# Nanobody variants against a Chryseobacterium lipocalin-like protein

The nanobody covered a surface built mostly of β-strands on a lipocalin-like domain-containing protein from Chryseobacterium. Tyrosines and aliphatic side chains lay there among many aspartates and glutamates. Every structure and binding outcome described here was computed, and none was measured.

Target sequence: MIKKTLFLSIATLSLFACNNDDNDNNQKIEASIVGKWQPSKYMAYSGKDGSIIASESSDANVCDKKGFIDIAANGKIHEISYYGNAESECKLDTDTTTDYTYDASSKTIQVKYDGSTEVSTIKKLTATELEVIQELTDVNGDGIKDEITAIYKRL

Starting nanobody: QVQLVESGGGLVQPGGSLRLSCAASGFYIEDFRMTWVRQAPGKGPEWIATIRFRLLTSYDDSTKGRFTISRDNAKNTLYLQMTSLKPEDTALYYCAKRSRFSPVPPKGAYDYRGPGTQVTVSS

Residues are numbered sequentially along each chain, not by an antibody scheme, and all edits were to the binder. In the starting design, the first running best, the CDR3 loop made most of the contacts, with CDR2 alongside.

## 1. Phe53 to Lys and Arg100 to Leu

Phe53 to Lys with Arg100 to Leu was disfavored by the calculation. In CDR2, Phe53 had rested against target Tyr42 and Glu56, while Arg100 in CDR3 had formed a salt bridge with target Asp64. The mutant could not be placed reliably, and neither edit could be blamed alone.

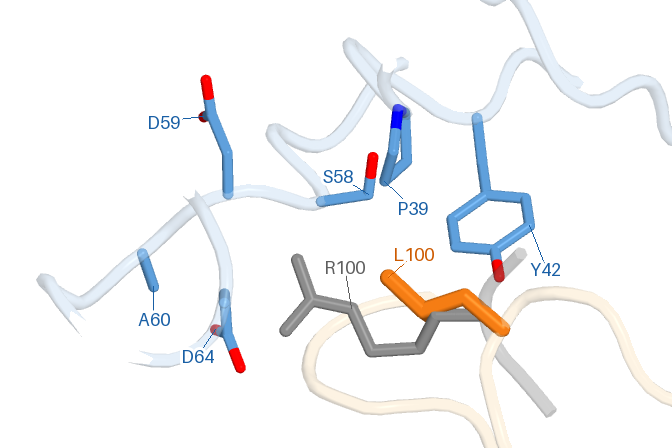
Arg100 to Leu near target Tyr42 and Asp64, with the old side chain gray, the new one orange and target residues blue. In every panel, a dashed line is a polar contact in that particular model; some don't hold up in repeat predictions, and the text doesn't count them.

## 2. Phe53 to Ser

Phe53 to Ser was predicted to boost binding and was carried forward. The ring's packing against target Tyr42 and Glu56 gave way to a hydrogen bond with Glu56, which binder Leu56 now also touched. A small hydroxyl probably suited this carboxylate better than an aromatic ring did.

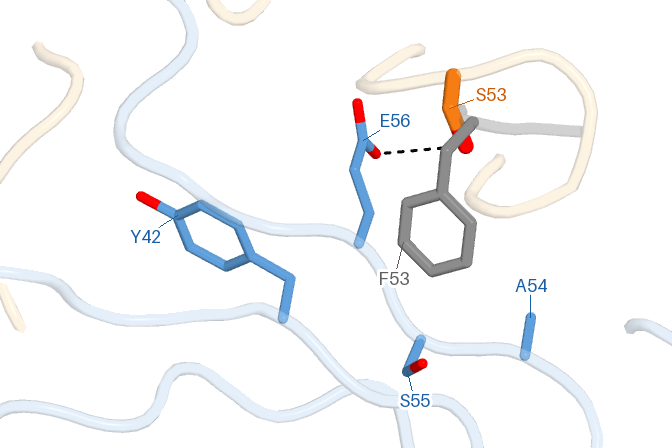
Phe53 to Ser beside target Tyr42 and Glu56.

## 3. Tyr59 to Leu and Phe101 to Leu

The calculation disfavored Tyr59 to Leu with Phe101 to Leu. Tyr59 in CDR2 had only grazed target Thr137, and its replacement had no steady partner. In CDR3, Leu101 kept the backbone hydrogen bonds but lost the ring's contacts with target Pro39 and Asp64. The pose shifted, and binder Phe27 and Phe32 left target Tyr83. Either edit could have been responsible.

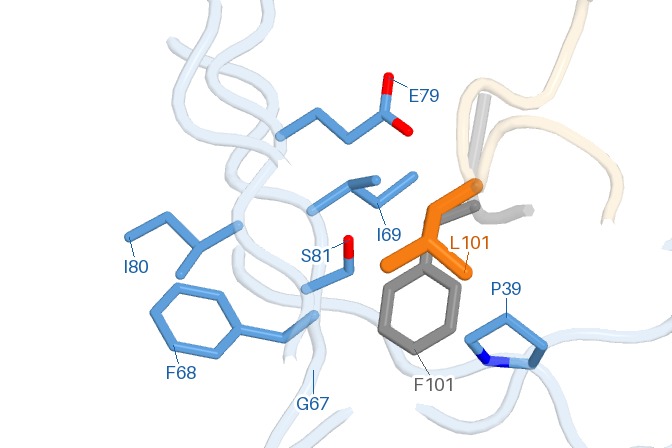
Phe101 to Leu among target Pro39, Gly67, Phe68 and Glu79.

## 4. Phe101 to His

Phe101 to His was predicted to diminish binding. Histidine preserved the backbone hydrogen bonds to target Glu79 and Tyr152 but no longer reached target Asp64 or Phe68. The smaller, more polar ring may have filled this pocket less well.

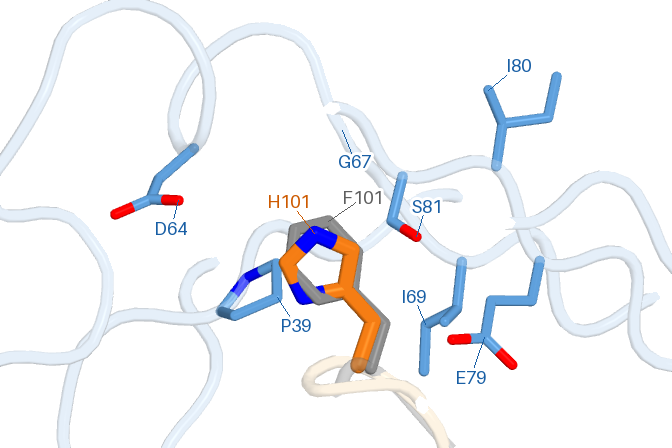
Phe101 to His among target Pro39, Asp64, Gly67 and Glu79.

## 5. Pro106 to Ser

Pro106 to Ser was favored by the calculation and joined Ser53 in the running best. This CDR3 proline had leaned on target Tyr113, whereas serine only brushed target Glu135. Elsewhere, backbone hydrogen bonds formed from binder Gly26 to target Tyr83 and from binder Pro103 to target Ser120, while others broke. Removing the rigid proline may have let the loop settle more comfortably.

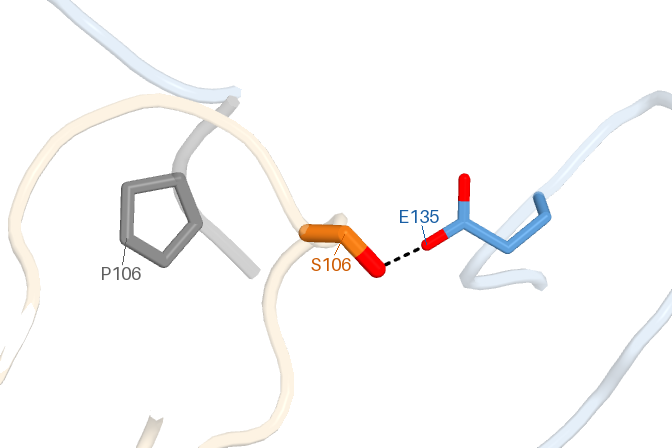
Pro106 to Ser near target Glu135, with the old binder laid onto the new pose.

## 6. Leu56 to Glu

Leu56 to Glu was predicted to diminish binding sharply. The CDR2 leucine had lain against target Tyr42, Ala44 and Glu56, and the mutant yielded no dependable pose. A likely cause was the exchange of nonpolar packing for a negative charge beside a target carboxylate.

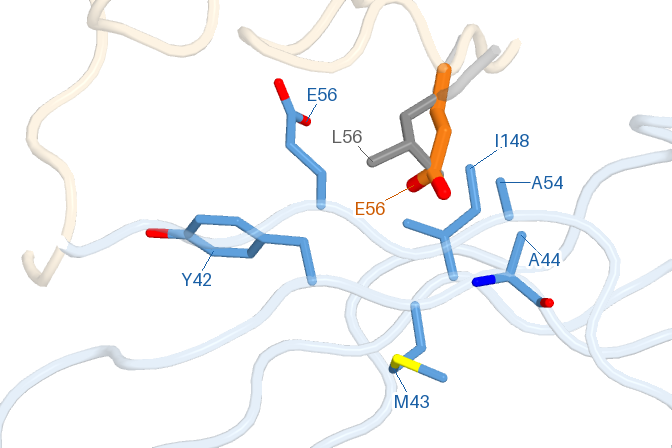
Leu56 to Glu, laid onto the earlier pose, near target Tyr42, Ala44 and Glu56.

## 7. Arg33 to Leu

Arg33 to Leu left predicted binding about the same and was not kept. The CDR1 arginine had scarcely reached target Gln134, while leucine met target Tyr42 in a shifted pose. Binder Arg52 gained a salt bridge to target Glu135, but binder Leu55 and Leu56 lost some packing, so the changes may have cancelled.

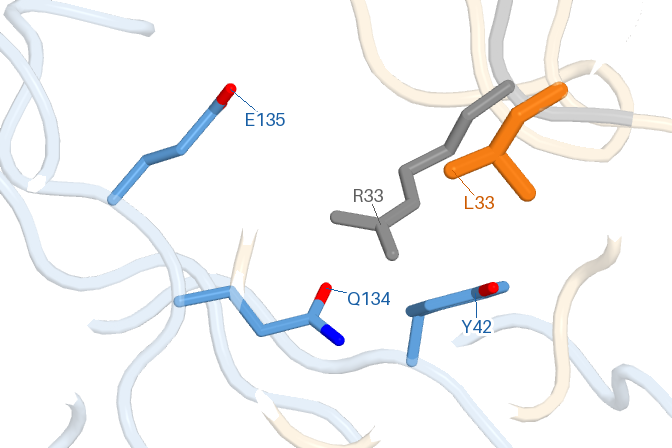
Arg33 to Leu near target Tyr42, Gln134 and Glu135.

## 8. Arg52 to Pro and Gly108 to Glu

Together, Arg52 to Pro and Gly108 to Glu were disfavored by the calculation. In CDR2, proline gave up arginine's hydrogen bond and packing with target Tyr42 and touched target Ile148. In CDR3, Glu108 lost glycine's backbone bond to target Glu118 and bonded to target Thr94, close to the target's negative Asp93. The pose shifted, and either the lost contacts or charge repulsion could have contributed.

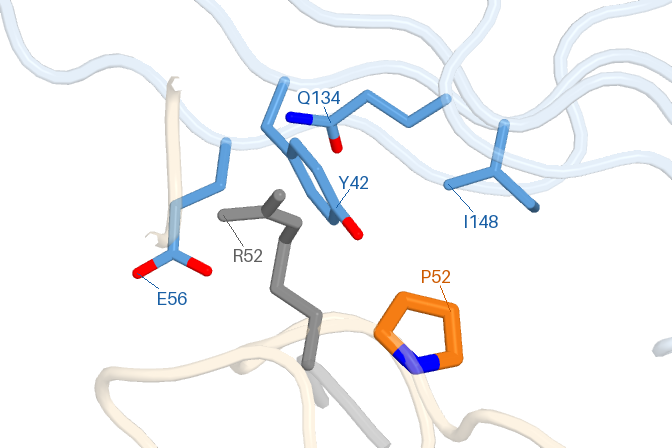
Arg52 to Pro near target Tyr42 and Ile148.

## 9. Arg52 to Tyr

Arg52 to Tyr was predicted to diminish binding. Tyrosine contacted target Tyr42, Gln134 and Ile148 but lacked arginine's hydrogen bond to Tyr42. The binder moved, and its Leu55, Leu56 and Phe101 each lost some packing, suggesting that the ring was accommodated at their expense.

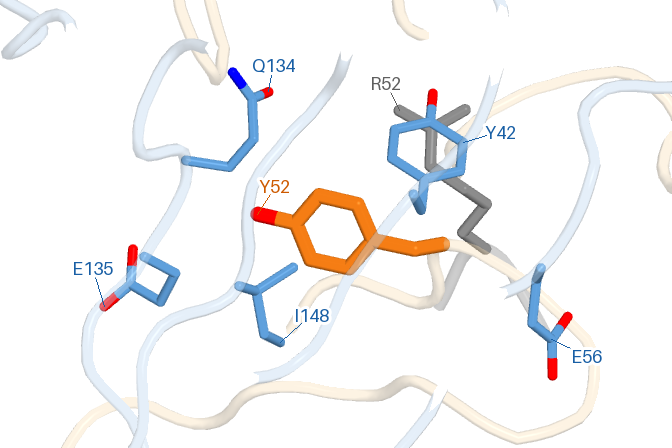
Arg52 to Tyr among target Tyr42, Gln134 and Ile148.

## 10. Ser58 to Asp

The calculation strongly disfavored Ser58 to Asp. The CDR2 serine had sat against target Glu135 and Thr137. Aspartate lost the threonine contact and put its carboxylate next to that of Glu135, making repulsion the probable cause.

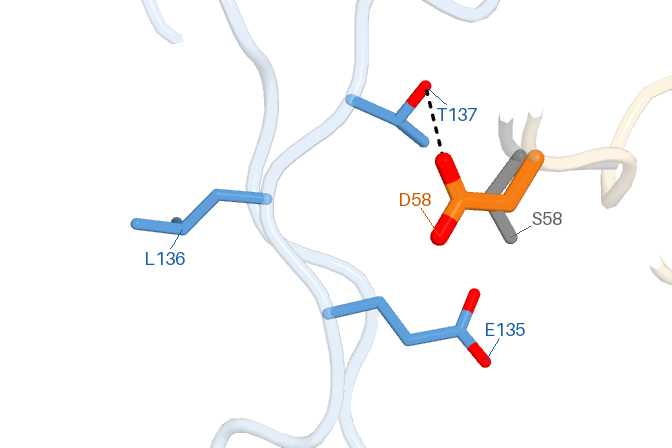
Ser58 to Asp beside target Glu135, Leu136 and Thr137.

## 11. Arg100 to Ile

Arg100 to Ile was predicted to diminish binding greatly. Isoleucine could not reproduce the salt bridge to target Asp64, and no trustworthy pose emerged. The position appeared to need arginine's reach and polar tip.

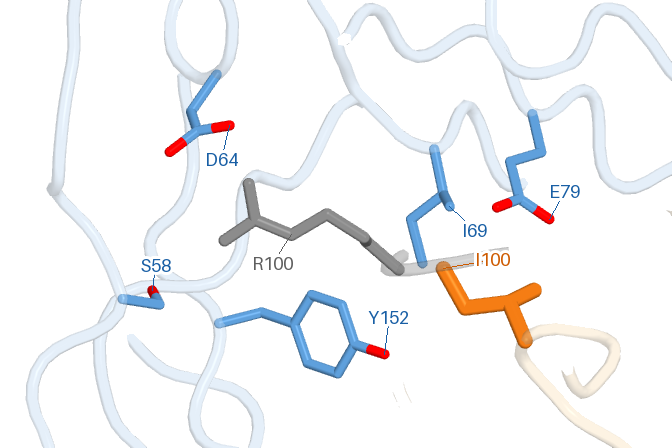
Arg100 to Ile, laid onto the earlier pose, near target Ser58, Asp64 and Glu79.

## 12. Arg52 to Leu and Phe101 to Leu

Arg52 to Leu with Phe101 to Leu was favored by the calculation, and both edits entered the running best. Leu52 stayed against target Tyr42 without the hydrogen bond. Leu101 retained most of the pocket and added target Ile80, though it lost target Asp64 and the backbone bond to target Glu79. Binder Phe27 and Tyr28 gained hydrogen bonds with target Asn85. Leu101 had also appeared in the disfavored mutant 3, and neither leucine was tested alone, so the credit belonged to the pair.

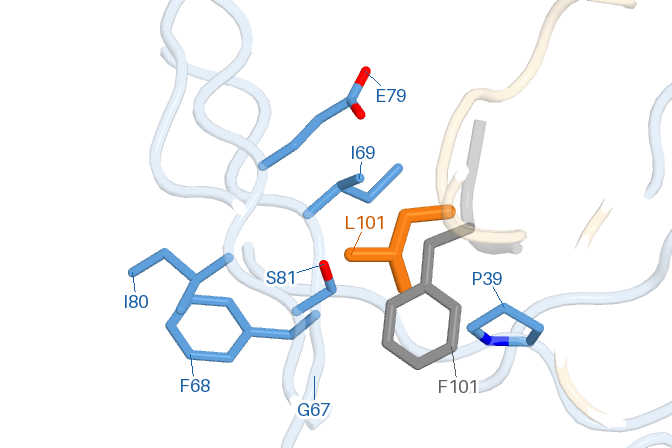
Phe101 to Leu among target Pro39, Phe68, Glu79 and Ile80.

## 13. Asp31 to Ser

Asp31 to Ser made little difference to predicted binding, and the running best stood. This CDR1 position switched its hydrogen bond from target Asn61 to target Asp64, while binder Leu55 traded some packing for a backbone bond to target Glu56. The exchanges seemed roughly even.

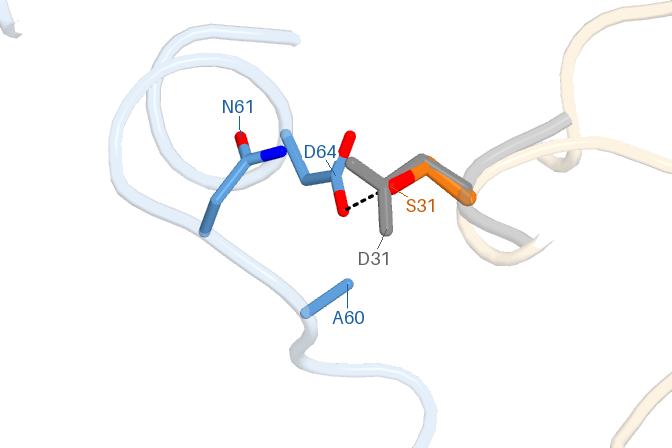
Asp31 to Ser near target Ala60, Asn61 and Asp64.

## 14. Leu56 to His and Leu101 to Asn

Leu56 to His with Leu101 to Asn was heavily disfavored by the calculation. His56 kept the contact with target Ile148 and added target Tyr42. Asn101 bonded to the backbone of target Ile80, but of leucine's packing only that with target Pro39 survived. Poorer filling of the pocket was a plausible cause, although the histidine's share was unknown.

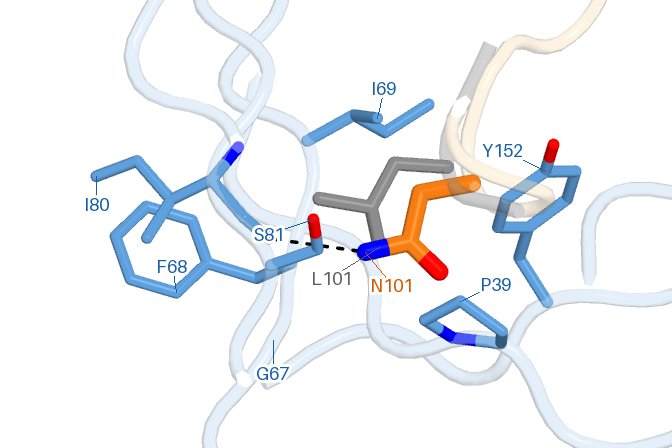
Leu101 to Asn near target Pro39, Ile80 and Tyr152.

## 15. Asp111 to Lys

Asp111 to Lys was predicted to diminish binding steeply. The CDR3 aspartate had touched target Thr94 while lying near target Asp93, so charge reversal might have seemed helpful. Lysine, however, found no steady partner, and binder Val2 and Phe27 came away from target Tyr83. Local charges did not explain the result; the aspartate may have supported the loop's shape.

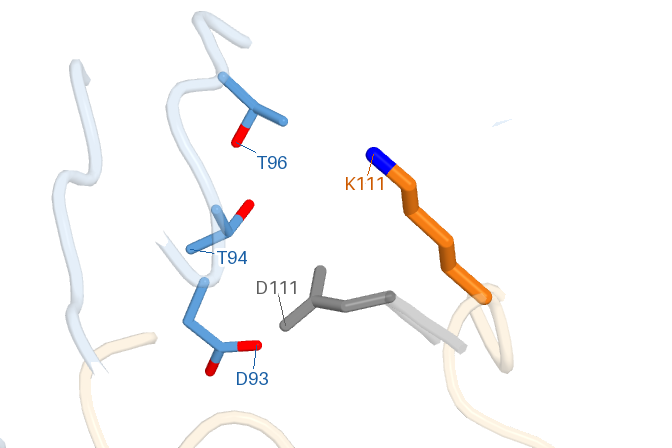
Asp111 to Lys near target Asp93, Thr94 and Thr96.

## 16. Arg100 to Phe

The calculation disfavored Arg100 to Phe by a wide margin. In the running best, arginine hydrogen-bonded to target Tyr42 and lay against target Ser58. Phenylalanine contacted target Pro39, Tyr42 and Asp64, with a backbone bond to Tyr42, but the binder lost its bonds to target Asn85. As with isoleucine, a nonpolar side chain seemed unable to replace arginine's polar interactions.

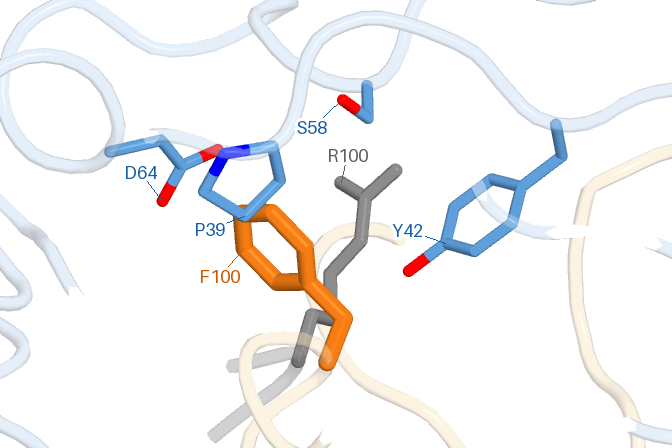
Arg100 to Phe among target Pro39, Tyr42, Ser58 and Asp64.

## 17. Arg98 to Ser

Arg98 to Ser was predicted to diminish binding. This CDR3 arginine had made a salt bridge with target Glu79 and a hydrogen bond with target Tyr113. Serine, uncharged and presumably too short, kept neither.

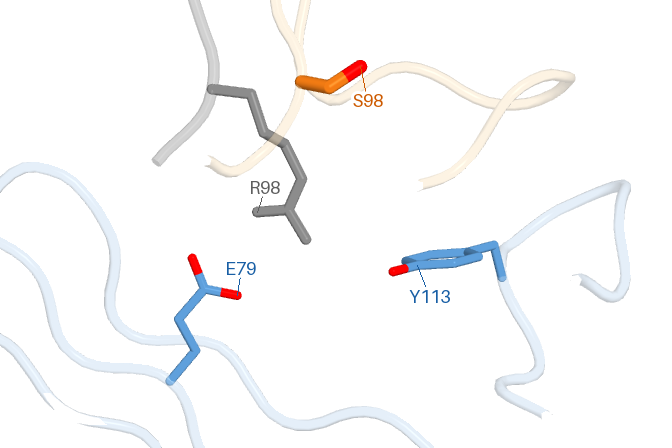
Arg98 to Ser near target Glu79 and Tyr113.

## 18. Ser53 to Ile

Ser53 to Ile was strongly disfavored by the calculation. The hydrogen bond to target Glu56 disappeared, and in a shifted pose isoleucine met target Tyr42 while binder Leu52 lost it. As with the original phenylalanine, nonpolar bulk seemed less suitable here than a small hydroxyl.

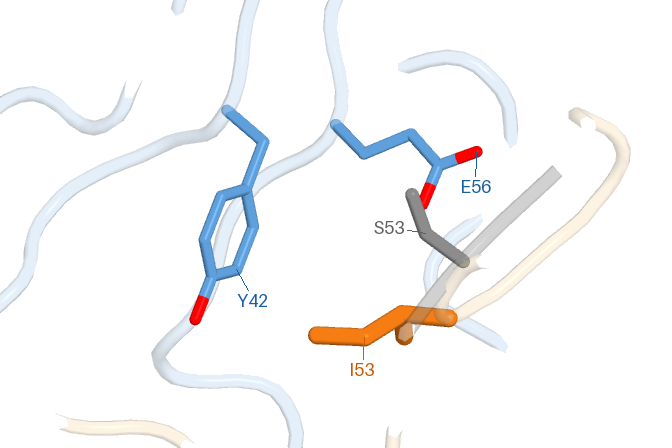
Ser53 to Ile beside target Tyr42 and Glu56.

## The overall best and what the target wants

Mutant 12 was the overall best and was strongly favored over the start by the calculation, with a confidently predicted interface. It carried Arg52 to Leu, Phe53 to Ser, Phe101 to Leu and Pro106 to Ser.

Final nanobody: QVQLVESGGGLVQPGGSLRLSCAASGFYIEDFRMTWVRQAPGKGPEWIATILSRLLTSYDDSTKGRFTISRDNAKNTLYLQMTSLKPEDTALYYCAKRSRLSPVPSKGAYDYRGPGTQVTVSS

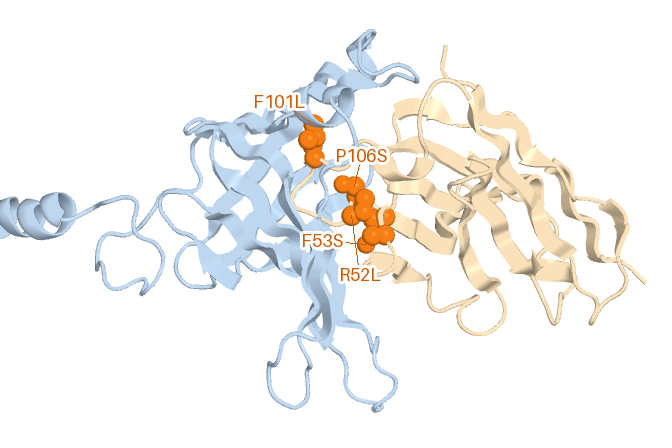
The final complex, with the target pale blue, the binder pale orange and side chains that differ from the start as orange spheres.

The predictions favored a binder anchored by CDR3, with Arg98 pairing with target Glu79 and Arg100 offering a long polar side chain to target Tyr42 or Asp64. They favored a hydrophobic residue at binder position 101, in the pocket by target Pro39 and Phe68, and serine over proline at 106. Between these, binder Ser102, Pro103 and Val104 supplied hydrogen bonds and packing but were never varied. In CDR2, the preference was for a small hydrogen-bonding residue at 53 and leucine at 56, with leucine at 52 when paired with Leu101.

The calculations argued against acidic residues at binder positions 56 and 58, nonpolar replacements at 53 and 100, polar ones at 101, and tyrosine at 52. Despite the acidic surface, they also favored keeping binder Asp111 over a lysine that found no partner.